# Side-Chain Choices in a Minibinder Against a Cyclophilin-Like Domain

Target, a cyclophilin-like domain-containing protein from Intestinibaculum porci: MKAIIAGKEISISLYQTATAENLMRVLPTGLDFHAFAHEYRAMGRHALNVAHVPMTSKLAKNSLYYDDRLEALCLMKDDVDITPEKRTCLARLSAEDVASLDGLEQFYVYLDNDEE

Starting binder, 94 residues: MKLKKGLTKKERKKAKVLREVAEILIDEMEKIRNENGKYLSKKDRKKYKTYIKLMRKKAKNLELKDYKNVVYKASANLKTLEDLVKKGKEEAKQ

Co-folded model of the target and the binder:
């Protein structure tokens, strides 16, 4: 998956899970990320299926998750334990790519497939 | 949407999404410039006024071959504008 964020093109290697495949099916898309205390969050545009995928409450810094309760994509700025809530991991981004977003309160992202 | 170049259905969807993203980025640039003009130099205010007008004209025309390049440039210039405003705000506090 490729993302255009703040004048940079970032390559994101999605895990091979059903939820990640659902995300790929809605591409290309635009998403509006907002900064929160521990994550960047884009809400309410695409409902993805989390049936039979690995779920965790211990979220890793620089990792992209889907939260099915919020219907949101969540890019973590910090390691966070959200017990009893759970999310499914879609990808890990480089520390450099996520650090480049520091100080942004909002950003709009273009997401597309790698192949064409 | 019907495009002159005989784009595939997949290419038309991509162009539509790229145009949507470009328009959102340009709108955000305009909002930031309008709300924060006092933190920008006269030169930078004029530069971004001209740039926003040019980019709206480009984004309106879906027949451009490289709408991805429009999104890339718009997102880069938005980031630069945000940094200029941040610097101007910091200088105003001293």
């Amino acid at each position: 998956m490729k993302a255009i964020i703040a004048g940079k093109e970032i390559s994101i290697s999605l895990y091979q899970t059903a939820t990640a495949e659902n995300l790929m099916r809605v591409l290309p898309t635009g998403l509006d990320f907002h900064a929160f205390a521990h994550e960047y969050r884009a809400m309410g545009r695409h409902a993805l299926n989390v049936a039979h995928v690995p779920m965790t409450s211990k979220l890793a810094k620089n990792s992209l998750y889907y939260d099915d309760r919020l219907e949101a994509l969540c890019l973590m700025k910090d390691d966070v334990d959200i017990t009893p809530e759970k999310r499914t991991c879609l990808a890990r981004l480089s520390a450099e790519d996520v650090a480049s977003l520091d100080g942004l309160e909002q950003f709009y992202v273009y997401l597309d497939n790698d192949e064409e | 949407m019907k495009l002159k170049k005989g784009l595939t259905k997949k290419e038309r969807k991509k162009a539509k999404v790229l145009r949507e993203v470009a328009e959102i980025l340009i709108d955000e640039m305009e909002k930031i410039r309008n709300e924060n003009g006092k933190y920008l130099s006269k030169k930078d205010r004029k530069k971004y006024k001209t740039y926003i007008k040019l980019m709206r004209k480009k984004a309106k025309n879906l027949e451009l071959k490289d709408y991805k390049n429009v999104v890339y440039k718009a997102s880069a210039n938005l980031k630069t504008l945000e940094d200029l405003v941040k610097k101007g705000k910091e200088e105003a506090k001293q």

The site spanned target strands carrying Ile4, Glu9, Tyr108, Tyr110 and Asp112, and loops carrying Ala6, Gly7, Pro28 and Leu104. Binder helix 1 lay across the tyrosines, and helix 3 ran from Ile4 toward Leu104. All structures and binding effects here came from computation, not measurement. Each mutant was built on the current lead, initially the starting binder.

## Mutant 1

Helix 3 received Tyr72 to Phe, Ser75 to Thr and Ala76 to Ser; predicted affinity decreased relative to the start. Phe72 sat more snugly against target Ile4, Gly7 and Lys8, and Thr75 kept the hydrogen bond to Gly7's backbone. Ser76 only grazed the target, while binder Lys79 lost target Ala6. These contacts left the decline largely unexplained.

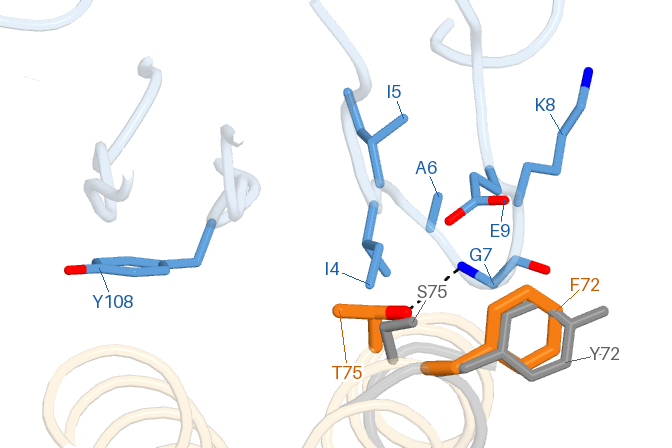
Tyr72 to Phe and Ser75 to Thr near target Ile4 through Glu9, with old side chains gray, new ones orange and target residues blue. Each close-up shows one of several predicted models, with close polar atoms joined by dashes; only those that persist from model to model count as bonds in the text.

## Mutant 2

With Lys14 to Arg and Glu28 to Gln in helix 1, predicted binding was superior to the current lead's. Arg14 kept the salt bridge to target Asp112 and added close packing, plausibly through its broad guanidinium group. Gln28 shed a negative charge near target Asp32, and binder Glu82 reached target Leu104. Both substitutions were carried forward.

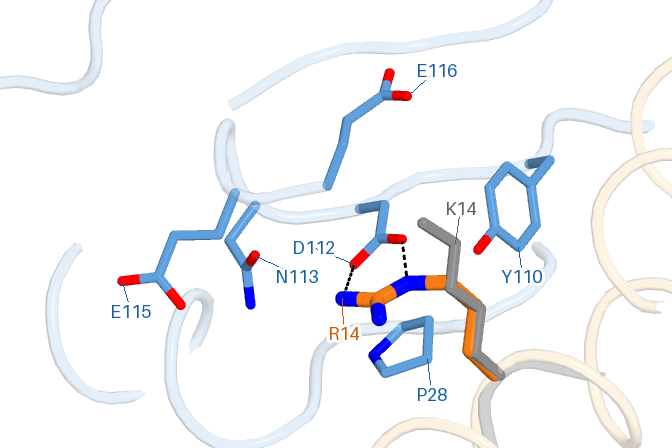
Lys14 to Arg near target Pro28, Tyr110 and Asp112.

## Mutant 3

The helix 1 combination of Lys13 to Phe, Ile24 to Met and Gln28 to Glu was predicted to bind far less strongly than the current lead. Phe13 and Met24 retained their respective target partners, Pro28 and Tyr108. Glu28 rested against target Gln106 but restored a charge that Asp32 may have repelled. Binder Glu82 lost target Leu104.

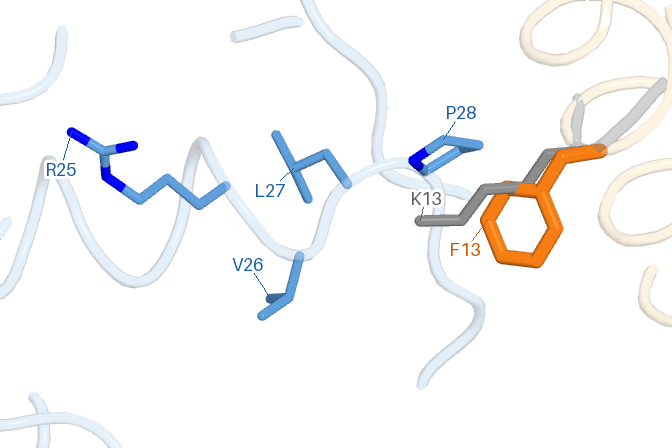
Lys13 to Phe near target Arg25 through Pro28.

## Mutant 4

Val21 to Ile in helix 1 accompanied Ser75 to Thr in helix 3; computed affinity fell sharply. Ile21 kept target Tyr110 but exchanged Tyr108 for Gly30, while Thr75 preserved serine's contacts. Binder Val71, Lys79 and Glu82 all lost their packing, suggesting that added bulk had displaced helix 3.

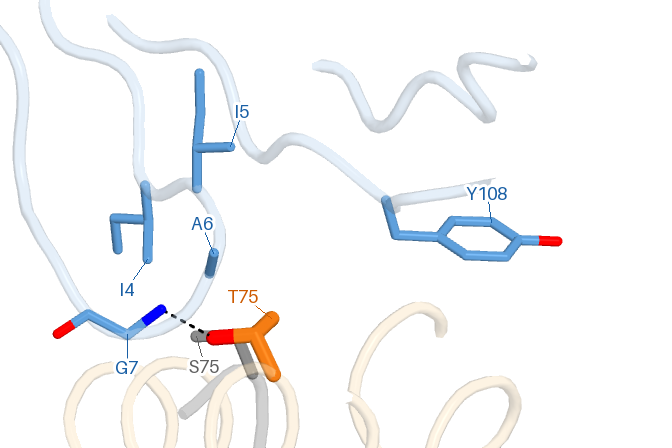
Ser75 to Thr near target Ala6 and Gly7.

## Mutant 5

For Ile24 to Val in helix 1, with Lys68 to Met and Lys79 to Arg in helix 3, modelled binding was about the same as the current lead's. Val24 still met target Tyr108. Met68 kept target Ile4 but gave up the Glu9 salt bridge, whereas Arg79 gained target Leu104 and a hydrogen bond to Ser100's backbone. Gains and losses may have cancelled, and the lead stayed unchanged.

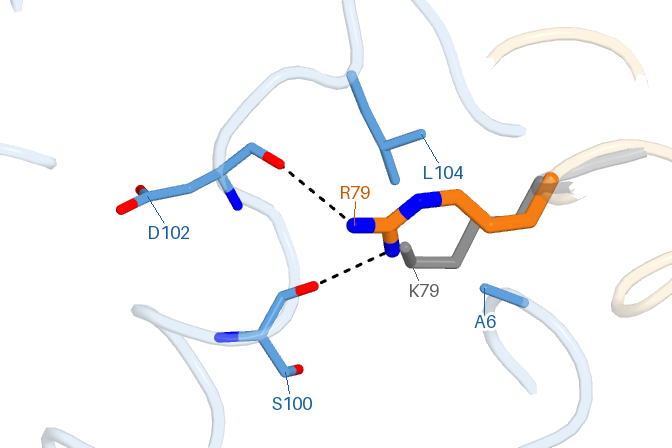
Lys79 to Arg near target Ala6, Ser100 and Leu104.

## Mutant 6

The mutant pairing Arg14 to Phe in helix 1 with Ala76 to Gly in helix 3 was expected to bind much less strongly. No reliable bound arrangement emerged, so its contacts could not be read. Phenylalanine could not replace the salt bridge to target Asp112, and glycine tends to destabilize helices; either might have contributed.

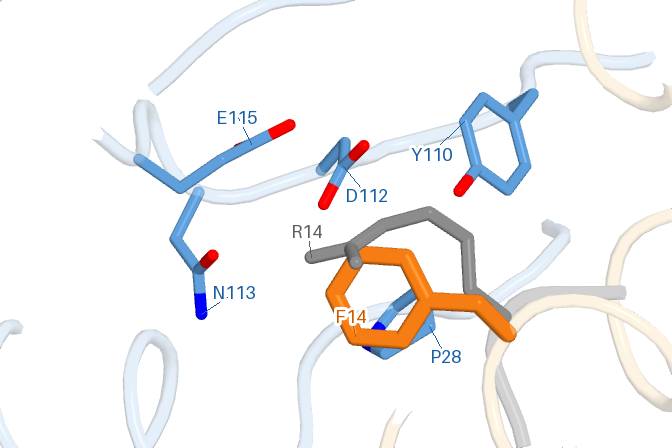
Arg14 to Phe near target Pro28 and Asp112.

## Mutant 7

Lys13 to Asp and Glu20 to Gln in helix 1 joined Ser75 to Thr in helix 3; predicted affinity dropped steeply. Short, charged Asp13 no longer lay against target Pro28, and neutral Gln20 lost the salt bridge to target Arg45. Thr75 again kept serine's contacts, although it had now appeared in three unsuccessful combinations.

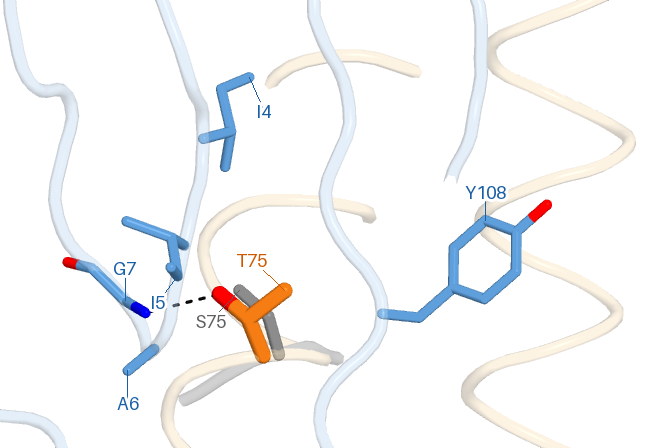
Ser75 to Thr near target Ile4 through Gly7.

## Mutant 8

With Lys79 to Ala and Glu82 to Gln in helix 3, computed binding was superior to the current lead's. Ala79 maintained contact with target Ala6 using only a methyl group. Gln82 traded packing against target Leu104 for hydrogen bonds to the backbone of Glu105 and Gln106. Its amide can donate as well as accept hydrogen bonds, which probably suited this exposed backbone. Both substitutions entered the lead.

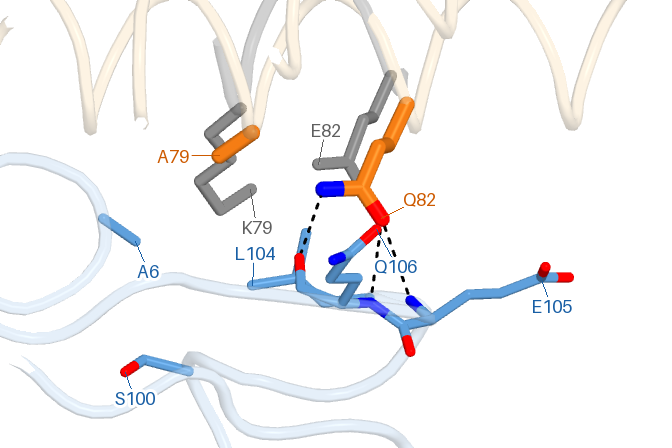
Glu82 to Gln and Lys79 to Ala near target Ala6, Leu104, Glu105 and Gln106.

## Mutant 9

Combining Leu25 to Phe in helix 1 with Lys68 to Tyr and Ala76 to Leu in helix 3 gave a mutant predicted to bind far less strongly. Phe25 stayed against target Tyr108, and Leu76 pressed on Gly7. Tyr68 added contact with target Lys2 and Tyr110, but the Glu9 salt bridge became a hydrogen bond. Binder Gln28 and Tyr72 lost hydrogen bonds to target Asp32 and Glu9, respectively, suggesting that the larger side chains disturbed the fit.

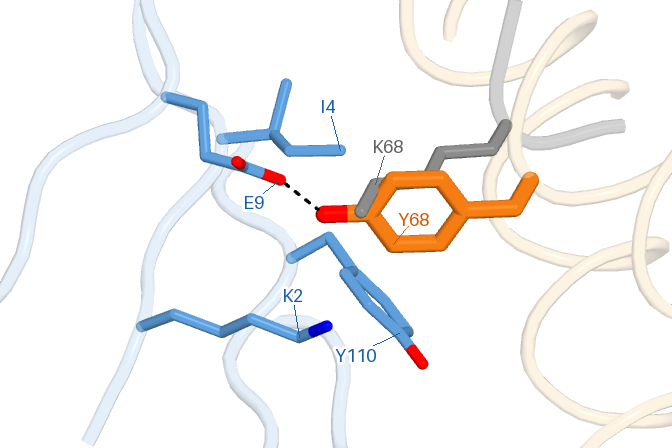
Lys68 to Tyr near target Lys2, Ile4, Glu9 and Tyr110.

## Mutant 10

Helix 1 received Leu18 to Ile and Glu20 to Asp; modelled affinity decreased. Ile18 still touched target Tyr110. Asp20 kept its charge but lost the salt bridge to target Arg45, presumably because it was a methylene shorter. Binder Gln28 also lost its hydrogen bond to target Asp32.

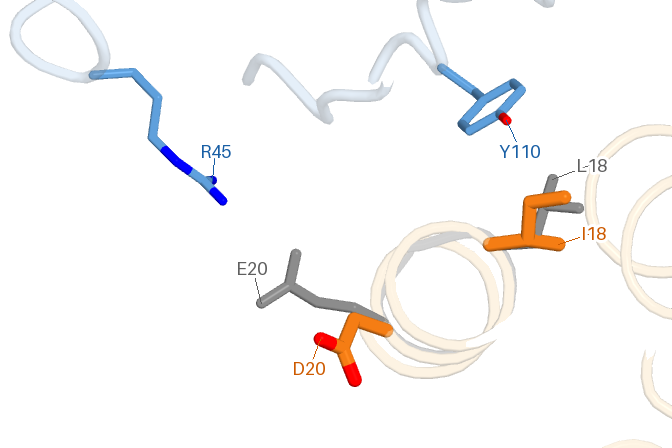
Leu18 to Ile and Glu20 to Asp near target Tyr110 and Arg45.

## Mutant 11

With Ala76 to Val and Gln82 to Phe in helix 3, predicted binding was greatly inferior. Phe82 lay against target Leu104 but could not reproduce glutamine's hydrogen bonds. Val76 pressed against target Gly7, possibly crowding that loop, while binder Tyr72 lost target Ile4 and Lys8, and binder Leu25 lost Tyr108.

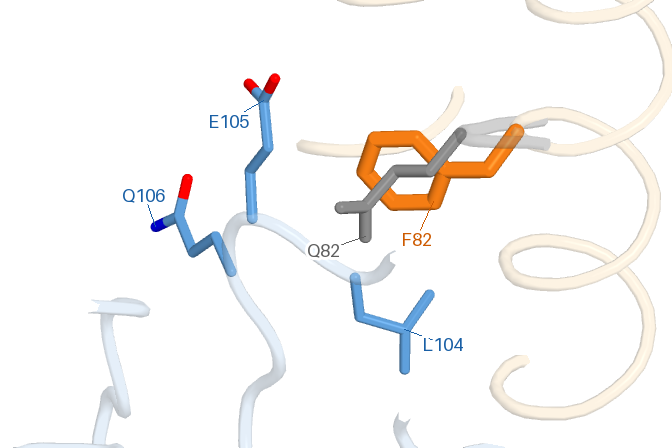
Gln82 to Phe near target Leu104, Glu105 and Gln106.

## Mutant 12

The mutant bearing Val21 to Ile in helix 1 and Ala76 to Gln in helix 3 was computed to bind much less strongly. Ile21 added target Gly30 to both tyrosines, and Gln76 reached target Gly7. However, binder Val71 lost target Ile4, as in the earlier Ile21 mutant, and hydrogen bonds to target Asp32 and Glu105 disappeared. Extra bulk facing glycines may have wedged the surfaces apart.

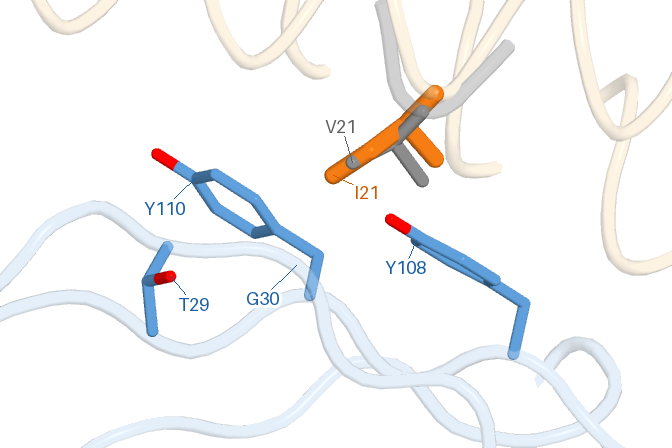
Val21 to Ile near target Gly30, Tyr108 and Tyr110.

## Mutant 13

Arg14 to Lys in helix 1 came with Gln82 to Arg in helix 3; predicted affinity decreased. Lys14 retained the salt bridge to target Asp112 without arginine's packing. Arg82 touched and hydrogen-bonded to target Gln106 but lost glutamine's backbone bonds. Both substitutions undid interactions gained earlier, so either could have been costly.

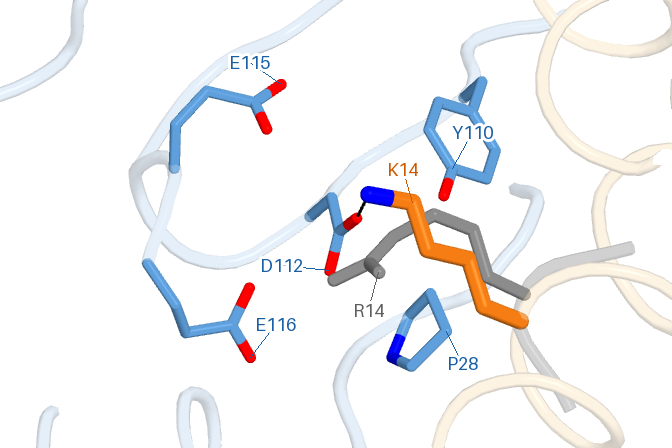
Arg14 to Lys near target Asp112 and Glu115.

## Mutant 14

For Arg14 to Asn and Val17 to Ile in helix 1, with Ala76 to Ser in helix 3, modelled binding was far inferior. Ile17 kept target Pro28, Thr29 and Tyr110, and Ser76 remained marginal. Short, neutral Asn14 merely brushed target Asp112, making the lost salt bridge the likeliest explanation.

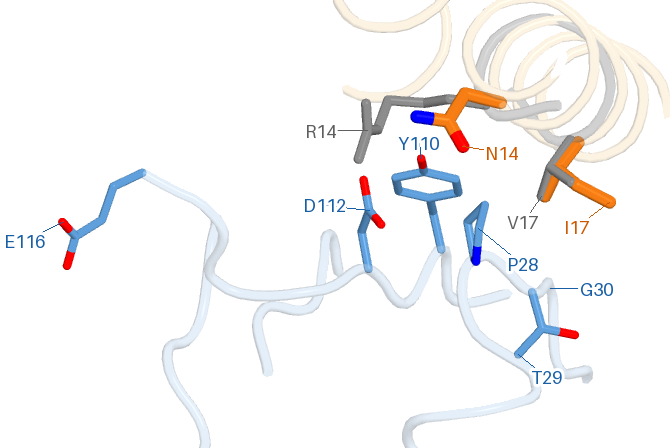
Val17 to Ile and Arg14 to Asn near target Pro28, Thr29, Tyr110 and Asp112.

## Mutant 15

The helix 1 pair Leu18 to Lys and Leu25 to Val was predicted to bind far less strongly. Lys18 stayed against target Tyr110 and Val25 against Tyr108, but a charged group and a shorter side chain probably covered these rings less well. Binder Lys68 lost target Ile4, and a new salt bridge from binder Lys10 to target Glu115 did not compensate.

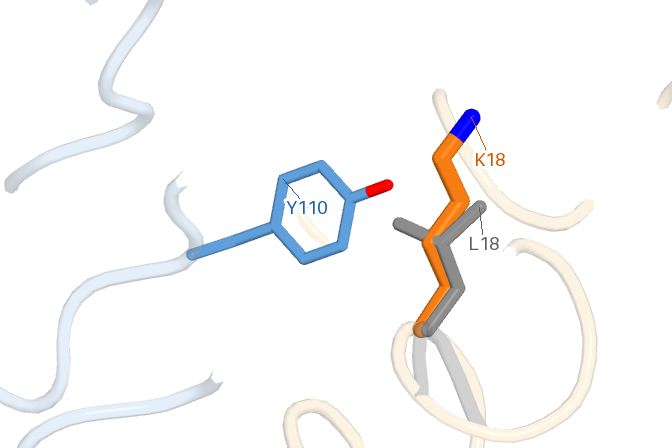
Leu18 to Lys near target Tyr110.

## Mutant 16

Lys9 to Pro in helix 1 accompanied Tyr72 to Ile and Asp83 to Leu in helix 3; computed affinity increased. Neither residue at binder position 9 made lasting contact. Ile72 kept target Ile4 and Gly7 while giving up Lys8 and Glu9. Leu83 settled against target Gly103 and Leu104, which aspartate had not engaged. That hydrophobic contact plausibly helped, though it was never isolated. All three substitutions were carried forward.

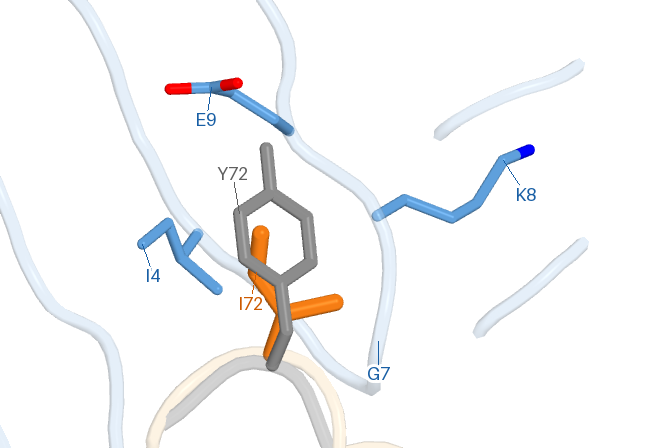
Tyr72 to Ile near target Ile4, Gly7, Lys8 and Glu9.

## Mutant 17

With Leu25 to Ile in helix 1 and Ile72 to Gln in helix 3, predicted binding was essentially indistinguishable from the current lead's. Ile25 preserved contact with target Tyr108. Gln72 kept target Ile4 and Gly7 and added a hydrogen bond to Gly7's backbone, perhaps offset by the cost of shedding water. The lead stayed unchanged.

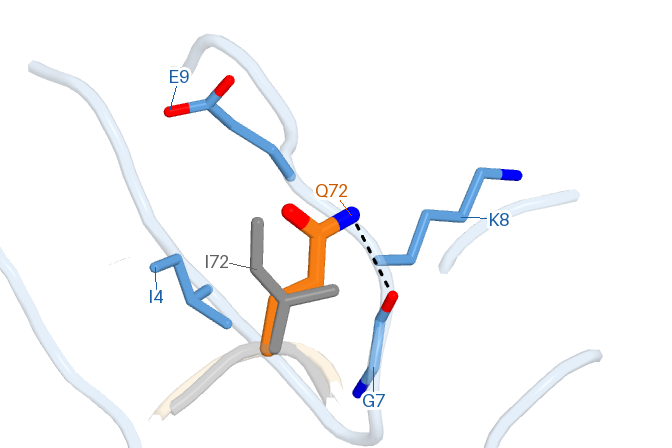
Ile72 to Gln near target Ile4 and Gly7.

## The final design

Mutant 16 was the best overall, with a confidently modelled interface and far stronger predicted binding than the start. It carried Lys9 to Pro, Lys14 to Arg, Glu28 to Gln, Tyr72 to Ile, Lys79 to Ala, Glu82 to Gln and Asp83 to Leu.

Final sequence: MKLKKGLTPKERKRAKVLREVAEILIDQMEKIRNENGKYLSKKDRKKYKTYIKLMRKKAKNLELKDYKNVVIKASANLATLQLLVKKGKEEAKQ

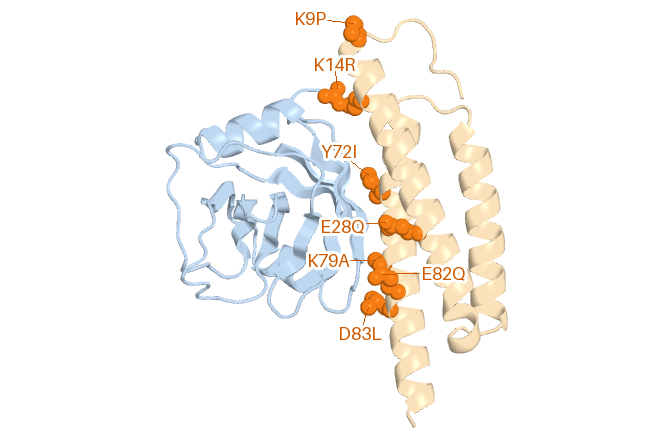
The final complex, with the target pale blue, the binder pale orange and side chains differing from the start as orange spheres.

## What the target wanted

Because substitutions always came in groups, these preferences remained inferences. On binder helix 1, the predictions favored Arg14 against target Asp112 and a neutral Gln28 beside target Asp32. Between them, aliphatic Val17, Leu18, Val21, Ile24 and Leu25 covered the target's Pro28, Tyr108 and Tyr110.

On helix 3, they favored binder Lys68, Val71 and Ile72 around target Ile4, with glutamine apparently tolerated at 72. Small Ser75, Ala76 and Ala79 suited the nearby target loops. Binder Gln82 supplied an amide for the backbone of target Glu105 and Gln106, and Leu83 a hydrophobic partner for target Leu104.

The predictions argued against removing the positive charge at binder position 14, placing Ile at 21 or Thr at 75, or replacing Ala76, Glu20 or Gln82. Added bulk often gained a local contact while costing others elsewhere, so the modelled fit of both helices was a better guide than any one new interaction.